The starting design was a helical minibinder of 94 residues that lay across the strands and adjoining loops of its target, a pentapeptide repeat-containing protein from Oerskovia. All structures and binding outcomes described here were computed, not measured.

Target sequence: MTTVPPRIKRLRAGVRTAGDAAVLGAEERRHDERFEGADLSHTDLSDITFERCDLVGLSLHQADLRAATFSESRLERIDAPVLSAPRSVWHDVVLDGSRIGSAELYESGWRSVELVDCKLGYVNLRGATIRDLRLTRCTVDELDLTNAQATRVAFEDTAVDHLVLASARLVHVDLRGAVLRRITSIERLAGATVSPAQLVDLAPLFAAELGIRVEG

Starting binder sequence: NELEELKSKFYYLAKSAIYIAEYFGDLTPEIEELMEEVEELEEKYKEVMKNGDDEEAKKELKKLIKKLKKVKEKISKLVEKEYKERRRRRRRRR

A model of the two together, with the target as the first chain:
């Protein structure tokens, strides 16, 4: 059985009409628009849908994105000490060049998503369902996949300081492109792929989990 | 399983508070003081988990979660002030 890489759908080029971020609100459906430079901090955007939209240079700090949907959309240079998007849906999305301190994404759904050149502190994906995710040139302080189901995930030139896997289910999760320092619930690595070099680096963690003493 | 849900909530609220506080890298004395409160709450959490009575643990953990939410909110407001100032500076003529 060979590790299957994530299948990432290329976003279609298309005409985007300039959107007025000032009128965005809960439960709206927006499509084929580009929103630039707005400060949407603390805005009620619950249940909003963005389809084929570009969101560029926006502040989403503490915007309420509960149950929001992003479909076939590109988010660039998003800046948020707190991104609040529990139970959100991310289908066919690219997040590029963005910085988030705490990403509240518990119970979210992900399909065909790329994170590129992002700096992320705490990524709370507890209970999430993830299919086809790639992180490229990102730094993540803690990636929390507690109770998550992840299928076809890959990393390229990405640092993940702490990977949390309590009760996670992994299928085709390719860790070979990640630099990992700490793993919680390492017994849940079933379904992940590591390189021989990573295995050597992780051996002390496996030994500690199993109660194996290592003395010289 | 209510106890496991409460443990989970305490964990992610604490982590969220920590990484919000460190967003800009530099900790002001006010944020440092609030981070000490987070550490104290984490220590109290450990004490609660040592006891074997699930009902007492749930009760105490709910109290800790309320306190942690308040501390996280204070941290978020301080970070937001700095965040808004930095965005305002970026909009000024350079």
């Amino acid at each position: 059985m060979t590790t299957v890489p994530p299948r990432i759908k290329r976003l279609r080029a298309g005409v985007r009409t300039a959107g007025d971020a000032a009128v965005l609100g809960a439960e709206e459906r927006r499509h084929d628009e580009r929103f630039e430079g707005a400060d949407l901090s603390h805005t009620d955007l619950s249940d909003i849908t963005f389809e084929r939209c570009d969101l560029v240079g926006l502040s989403l700090h503490q915007a309420d994105l509960r149950a929001a949907t992003f479909s076939e959309s590109r988010l660039e240079r998003i800046d948020a000490p707190v991104l609040s998007a529990p139970r959100s849906v991310w289908h066919d999305v690219v997040l590029d060049g963005s910085r988030i301190g705490s990403a509240e994404l518990y119970e979210s759904g992900w399909r065909s998503v790329e994170l590129v050149d992002c700096k992320l502190g705490y990524v709370n994906l507890r209970g999430a369902t993830i299919r086809d995710l790639r992180l490229t040139r990102c730094t993540v302080d803690e990636l929390d996949l507690t109770n998550a189901q992840a299928t076809r995930v890959a990393f390229e030139d990405t640092a993940v300081d702490h990977l949390v896997l309590a009760s996670a289910r992994l299928v085709h999760v390719d860790l070979r492109g990640a630099v990992l320092r700490r793993i919680t619930s390492i017994e849940r690595l079933a379904g992940a792929t590591v390189s021989p070099a990573q295995l050597v680096d992780l051996a002390p963690l496996f030994a500690a989990e199993l109660g194996i003493r290592v003395e010289g | 399983n209510e106890l496991e849900e409460l443990k989970s909530k305490f964990y992610y609220l604490a982590k969220s508070a920590i990484y919000i506080a460190e967003y800009f890298g530099d900790l002001t004395p006010e944020i440092e003081e609030l981070m000490e409160e987070v550490e104290e709450l984490e220590e109290k959490y450990k004490e609660v988990m040592k006891n074997g009575d699930d009902e007492e643990a749930k009760k105490e953990l709910k109290k800790l979660i309320k306190k942690l939410k308040k501390v996280k909110e204070k941290i978020s407001k301080l970070v937001e002030k700095e965040y808004k100032e930095r965005r305002r500076r970026r909009r000024r003529r350079r």

Along the binder's first helix, S8, Y11, Y12, K15 and Y19 faced a patch formed by target Y122, R126, D141 and E142, while S16 and I20 met target S102. Binder Y23, in the following loop, rested against target A80, P81 and R99 to G101. From the third helix, E80 and Y83 reached the region around target H42, S59, H61 and D79. This design served as the current lead until another outranked it.

The first design carried Y23F in the binder's loop, and its predicted affinity was essentially unchanged. Phenylalanine gave up the hydroxyl's hydrogen bond to the backbone of target R99, but preserved the ring's packing and its own main-chain bond to R99. The hydroxyl therefore appeared dispensable, although the substitution was not adopted.

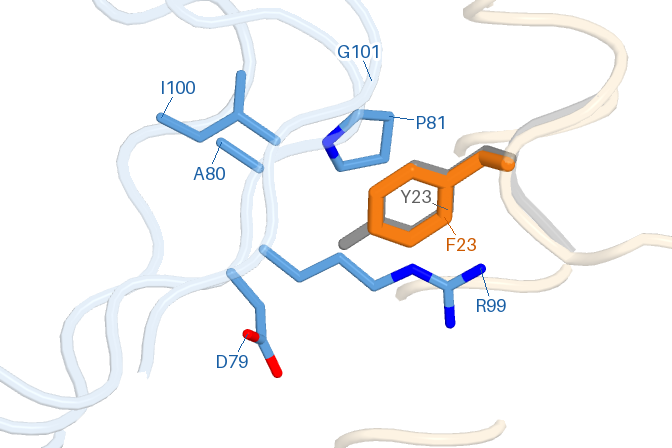
Y23F near target P81 and R99, with the old side chain in gray, the new one in orange and target residues in blue. In every panel, a dashed line is a polar contact in that particular model; a bond that most other predictions lack is treated as absent in the text.

Combining E80L and Y83W in the third helix gave a design that ranked lower than the current lead. Leucine still touched target H42 and H61 but could not hydrogen-bond to H42. Tryptophan bonded to target D79, yet lacked the tyrosine's bond to S59 and its contact with H61, and binder R87 also left S59. Either substitution could have been responsible.

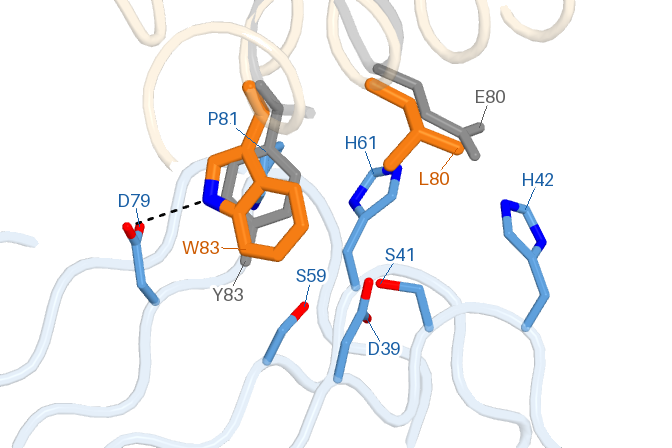
E80L and Y83W with target H42, S59, H61 and D79.

The predicted effect of Y19F, in the first helix, together with Y23F was negative. F19 lay against target G121, Y122 and D141 just as the tyrosine had, and F23 again lost only the hydroxyl's bond. Since Y23F alone had been neutral, suspicion fell on Y19F or the pairing, though the contacts offered no clear cause.

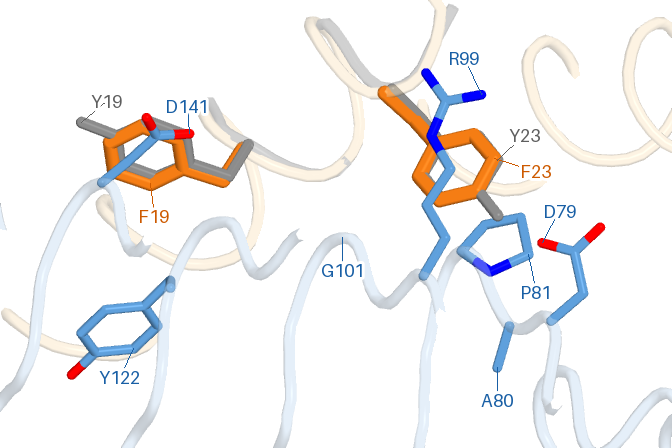
Y19F and Y23F with target P81, R99, Y122 and D141.

With Y12H, also in the first helix, predicted affinity decreased. The tyrosine had touched both Y122 and R126 of the target, whereas the smaller histidine ring reached only Y122. A salt bridge between binder K72 and target E104 disappeared as well, so the cost may have arisen locally at R126, farther along the interface, or both.

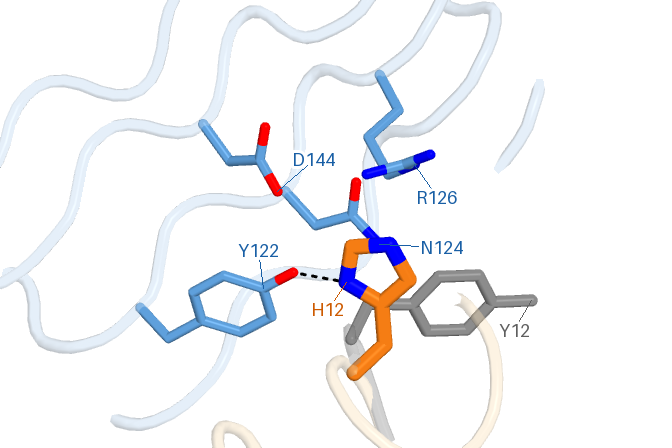
Y12H beside target Y122, N124 and R126.

A design pairing Y19V with E80L was predicted to be severely damaging. Valine exchanged contact with target D141 for G101, and leucine again forfeited the bond to target H42. Although binder S76 gained a hydrogen bond to target Q62, binder Y23, Y83 and R87 lost contact with target I100, H61 and S59, respectively. Such scattered losses suggested a shift in how the binder sat, which could not be assigned to one substitution.

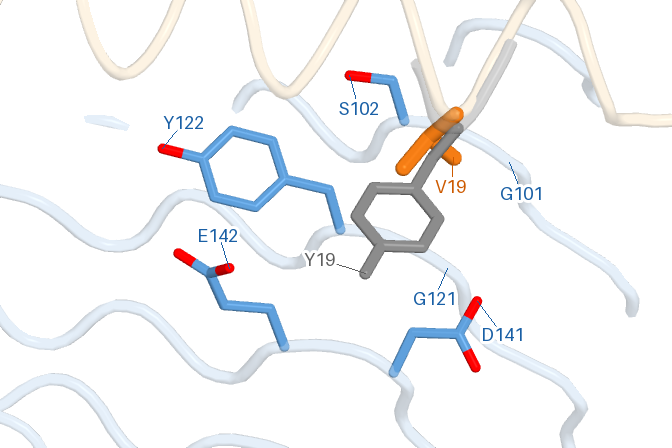
Y19V among target G101, G121, Y122 and D141.

Y19S with Y23W was predicted to be tolerated, leaving the current lead in place. Serine replaced the ring's packing with a hydrogen bond to the backbone of target Y122, and the broader tryptophan extended to target D79. Binder E80 gained a bond to target H61, but binder V79 left target P81, and binder E22 approached the similarly charged target D141. Gains and losses may have cancelled; in this pairing, at least, position 19 did not need a ring.

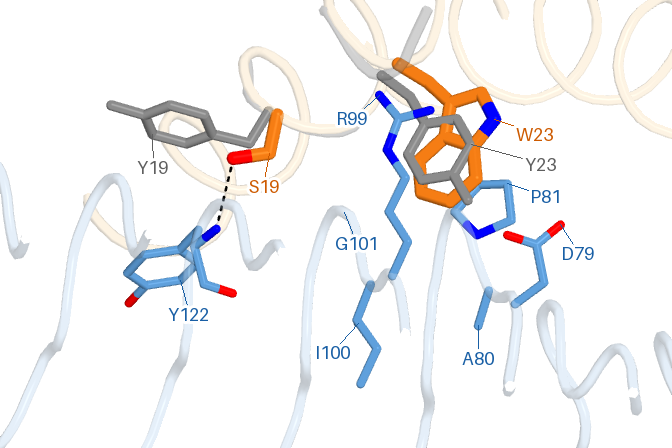
Y19S and Y23W with target D79, P81, R99 and Y122.

On its own, E80L made the design less likely to bind, by the model. Leucine stayed against target H42 and H61 without the hydrogen bond to H42, and nearby binder Y83 lost its bonds to target S59 and the D79 backbone, along with its contact with P81. A carboxylate able to accept hydrogen bonds from histidine thus seemed to help position this part of the third helix.

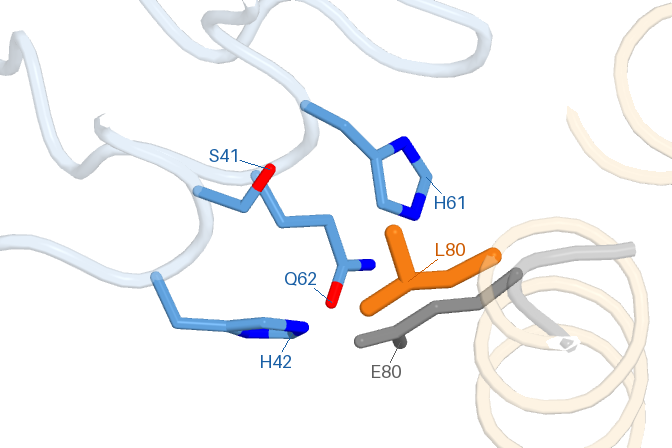
E80L facing target H42 and H61.

Predicted affinity fell sharply when K15L in the first helix was combined with R87N in the third. Leucine preserved the lysine's nonpolar contacts with target Y122 and E142 but not its salt bridge to E142, while the shorter asparagine no longer reached target S59. Leaving a target carboxylate without its partner was a plausible cause, but neither substitution was examined alone.

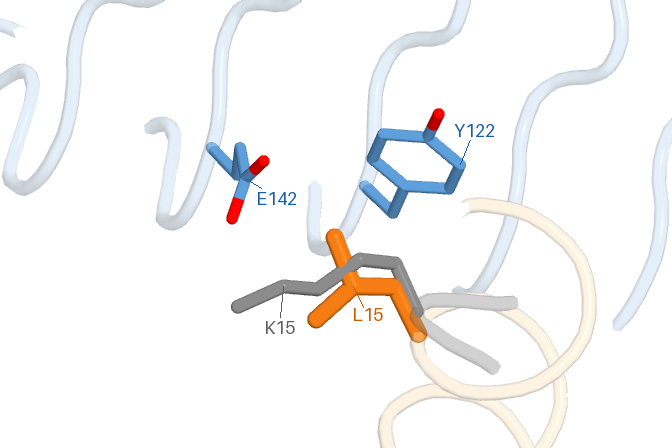
K15L with target Y122 and E142.

The S76H design, altered in the third helix, ranked lower. Serine had only grazed target Q62 and V82, whereas histidine formed a hydrogen bond to Q62. The contacts did not explain the decline, and an added hydrogen bond was evidently no guarantee of a better prediction.

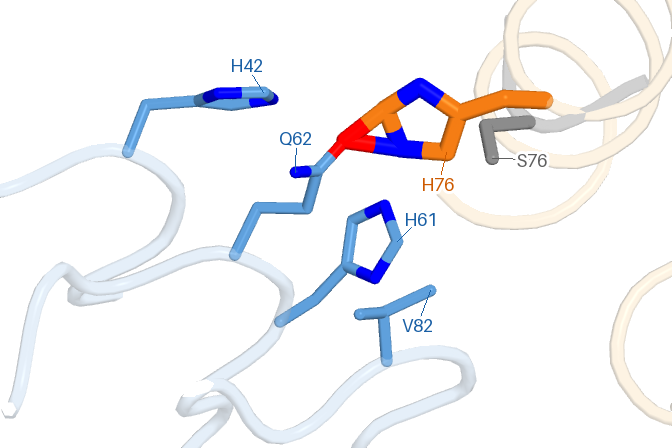
S76H near target H61, Q62 and V82.

I20V in the first helix had a neutral predicted effect and was not retained. Shorter by one carbon, valine maintained contact with target V82 but not S102, and binder Y83 and R87 drew away from target H61 and S59. These contacts apparently mattered little in this setting.

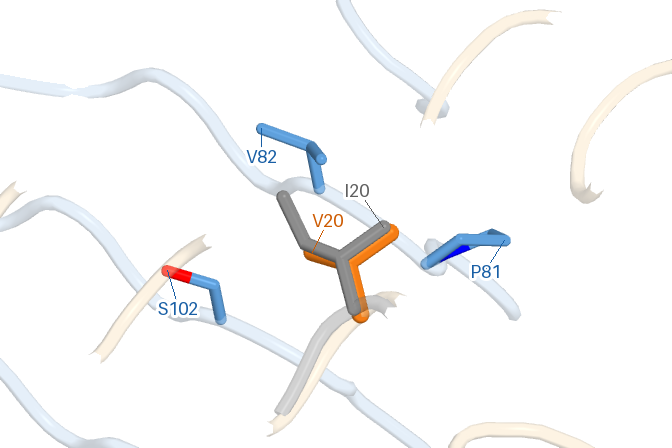
I20V beside target V82 and S102.

S8W, early in the first helix, was predicted to be damaging. The serine had hydrogen-bonded to target R126, and tryptophan instead leaned on target T146 and A166. The new nonpolar contact seemingly did not compensate for losing a small polar partner of the arginine.

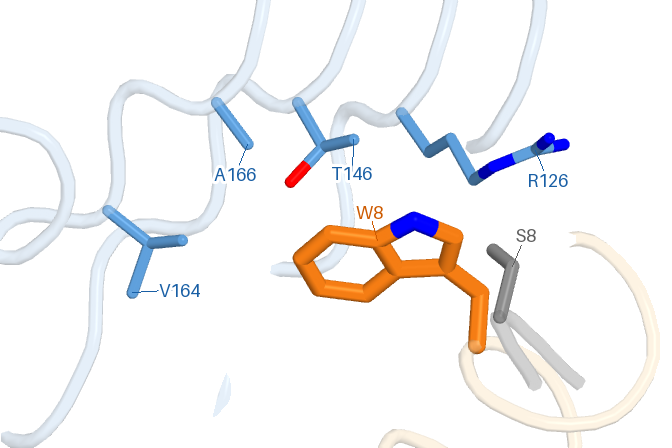
S8W with target R126, T146 and A166.

Near the end of the third helix, R91F left the ranking about where it was. Arginine had merely brushed target G37, and phenylalanine found no lasting contact, so the position seemed to offer a hydrophobic ring nothing to bury itself against. The current lead stood.

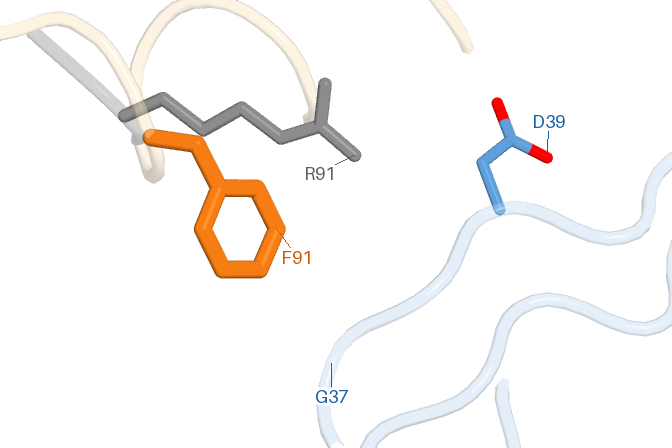
R91F with target G37 and D39.

Y11F in the first helix and R87H in the third together had a strongly negative predicted effect. Phenylalanine remained against target R126 but lacked the hydroxyl that had bonded to target E142. Histidine traded contact with target S59 for a hydrogen bond to D79, while binder Y19 gained contact with E142 and binder Y83 lost it with target H61. As with K15L and R87N, a polar bond to E142 and the arginine at 87 had been removed together, so their contributions could not be separated.

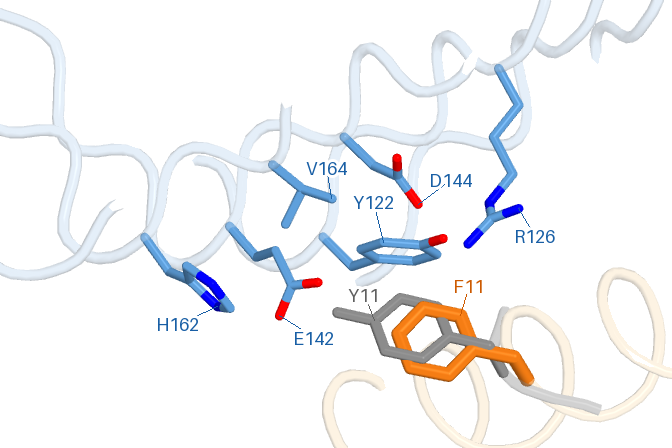
Y11F with target Y122, R126 and E142.

The first-helix substitution Y12V increased predicted affinity, and this design became the current lead. Valine released target Y122 but stayed against R126, the reverse of what histidine had done. The comparison suggested that R126 was the more useful partner and that a compact aliphatic group fitted here better than either ring, although the contacts alone did not show why it surpassed tyrosine.

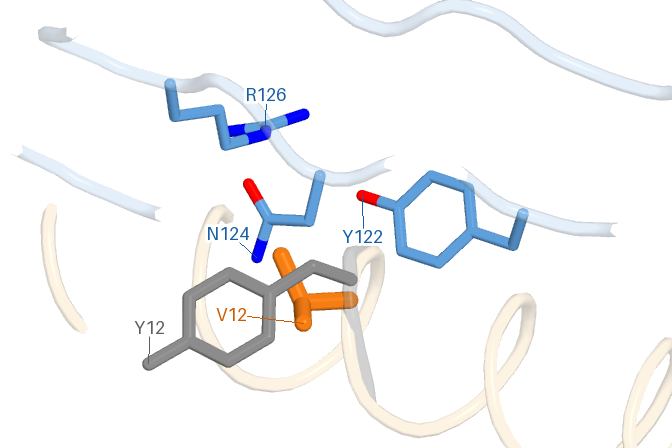
Y12V beside target Y122, N124 and R126.

Added to the Y12V design, R93N made no appreciable difference to predicted affinity and was not carried forward. At this far end of the third helix, neither arginine nor asparagine engaged the target consistently.

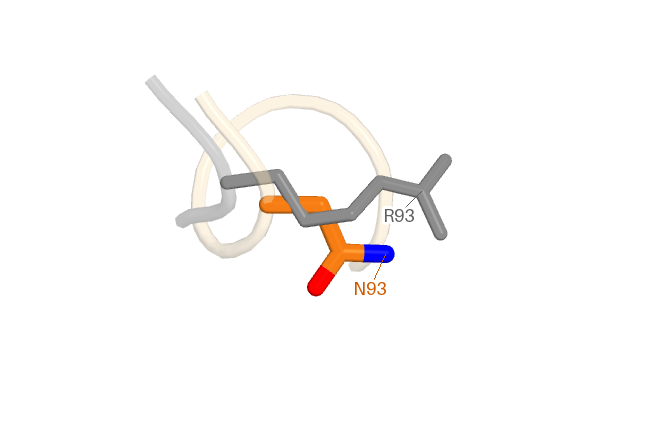
R93N, with no target residue close enough to be drawn.

Y19G and Y23F, introduced together on the Y12V background, were predicted to be advantageous, and both were kept. Where Y19 had rested on target G121, Y122 and D141, glycine only skimmed G101, S102 and Y122. F23 held on to target A80, P81, R99 and I100 and kept its main-chain bond to R99, but lost G101 and the hydroxyl's bond. Binder E22 again came near target D141, a potentially repulsive arrangement.

These contacts did not account for the gain. Removing the side chain at 19 might have let the helix settle more comfortably, but size alone was no guide, since designs with phenylalanine or valine there had ranked lower and the one with serine had been level. Y23F had been neutral in the starting design, yet Y19G was never examined alone, so the improvement belonged to the pair.

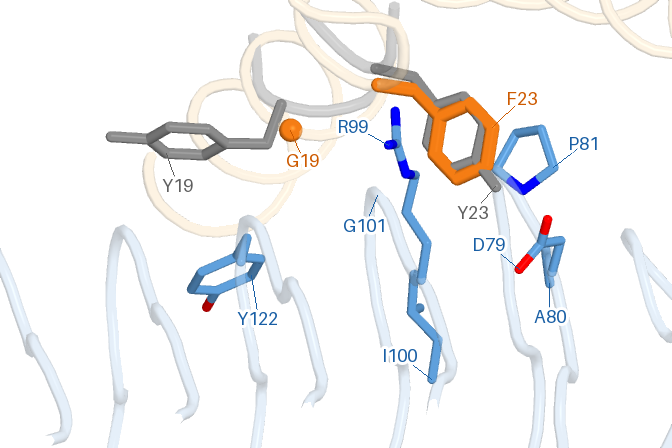
Y19G and Y23F with target P81, R99, G101 and Y122.

The best design overall thus carried Y12V, Y19G and Y23F. It ranked higher than the starting design, and its interface was modelled with confidence.

Final binder sequence: NELEELKSKFYVLAKSAIGIAEFFGDLTPEIEELMEEVEELEEKYKEVMKNGDDEEAKKELKKLIKKLKKVKEKISKLVEKEYKERRRRRRRRR

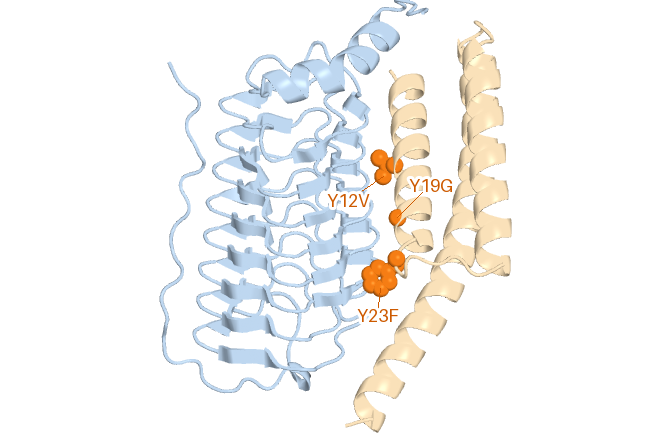
The final complex, with the target in pale blue, the binder in pale orange and side chains that differ from the start as orange spheres.

Taken together, the predictions favored a binder that met this target's polar groups with matching partners. On the first helix, that meant a small hydrogen-bonding residue at 8 and a compact hydrophobic one at 12, both against target R126. It probably also meant tyrosine at 11 and lysine at 15 for target E142, though that evidence came from paired substitutions. In the middle of the interface, isoleucine or valine at 20 covered target V82, and an aromatic ring at 23, with no need for a hydroxyl, covered target A80, P81, R99 and I100. Glycine at 19 was favored in company with F23.

On the third helix, the predictions favored glutamate at 80 against target H42 and H61 and, less certainly, Y83 and R87 near target S59. They argued against exchanging polar partners for purely hydrophobic contact, as in S8W and E80L, and against histidine at 12 or 76. Substitutions at 91 and 93, on or beyond the edge of the interface, brought no predicted benefit.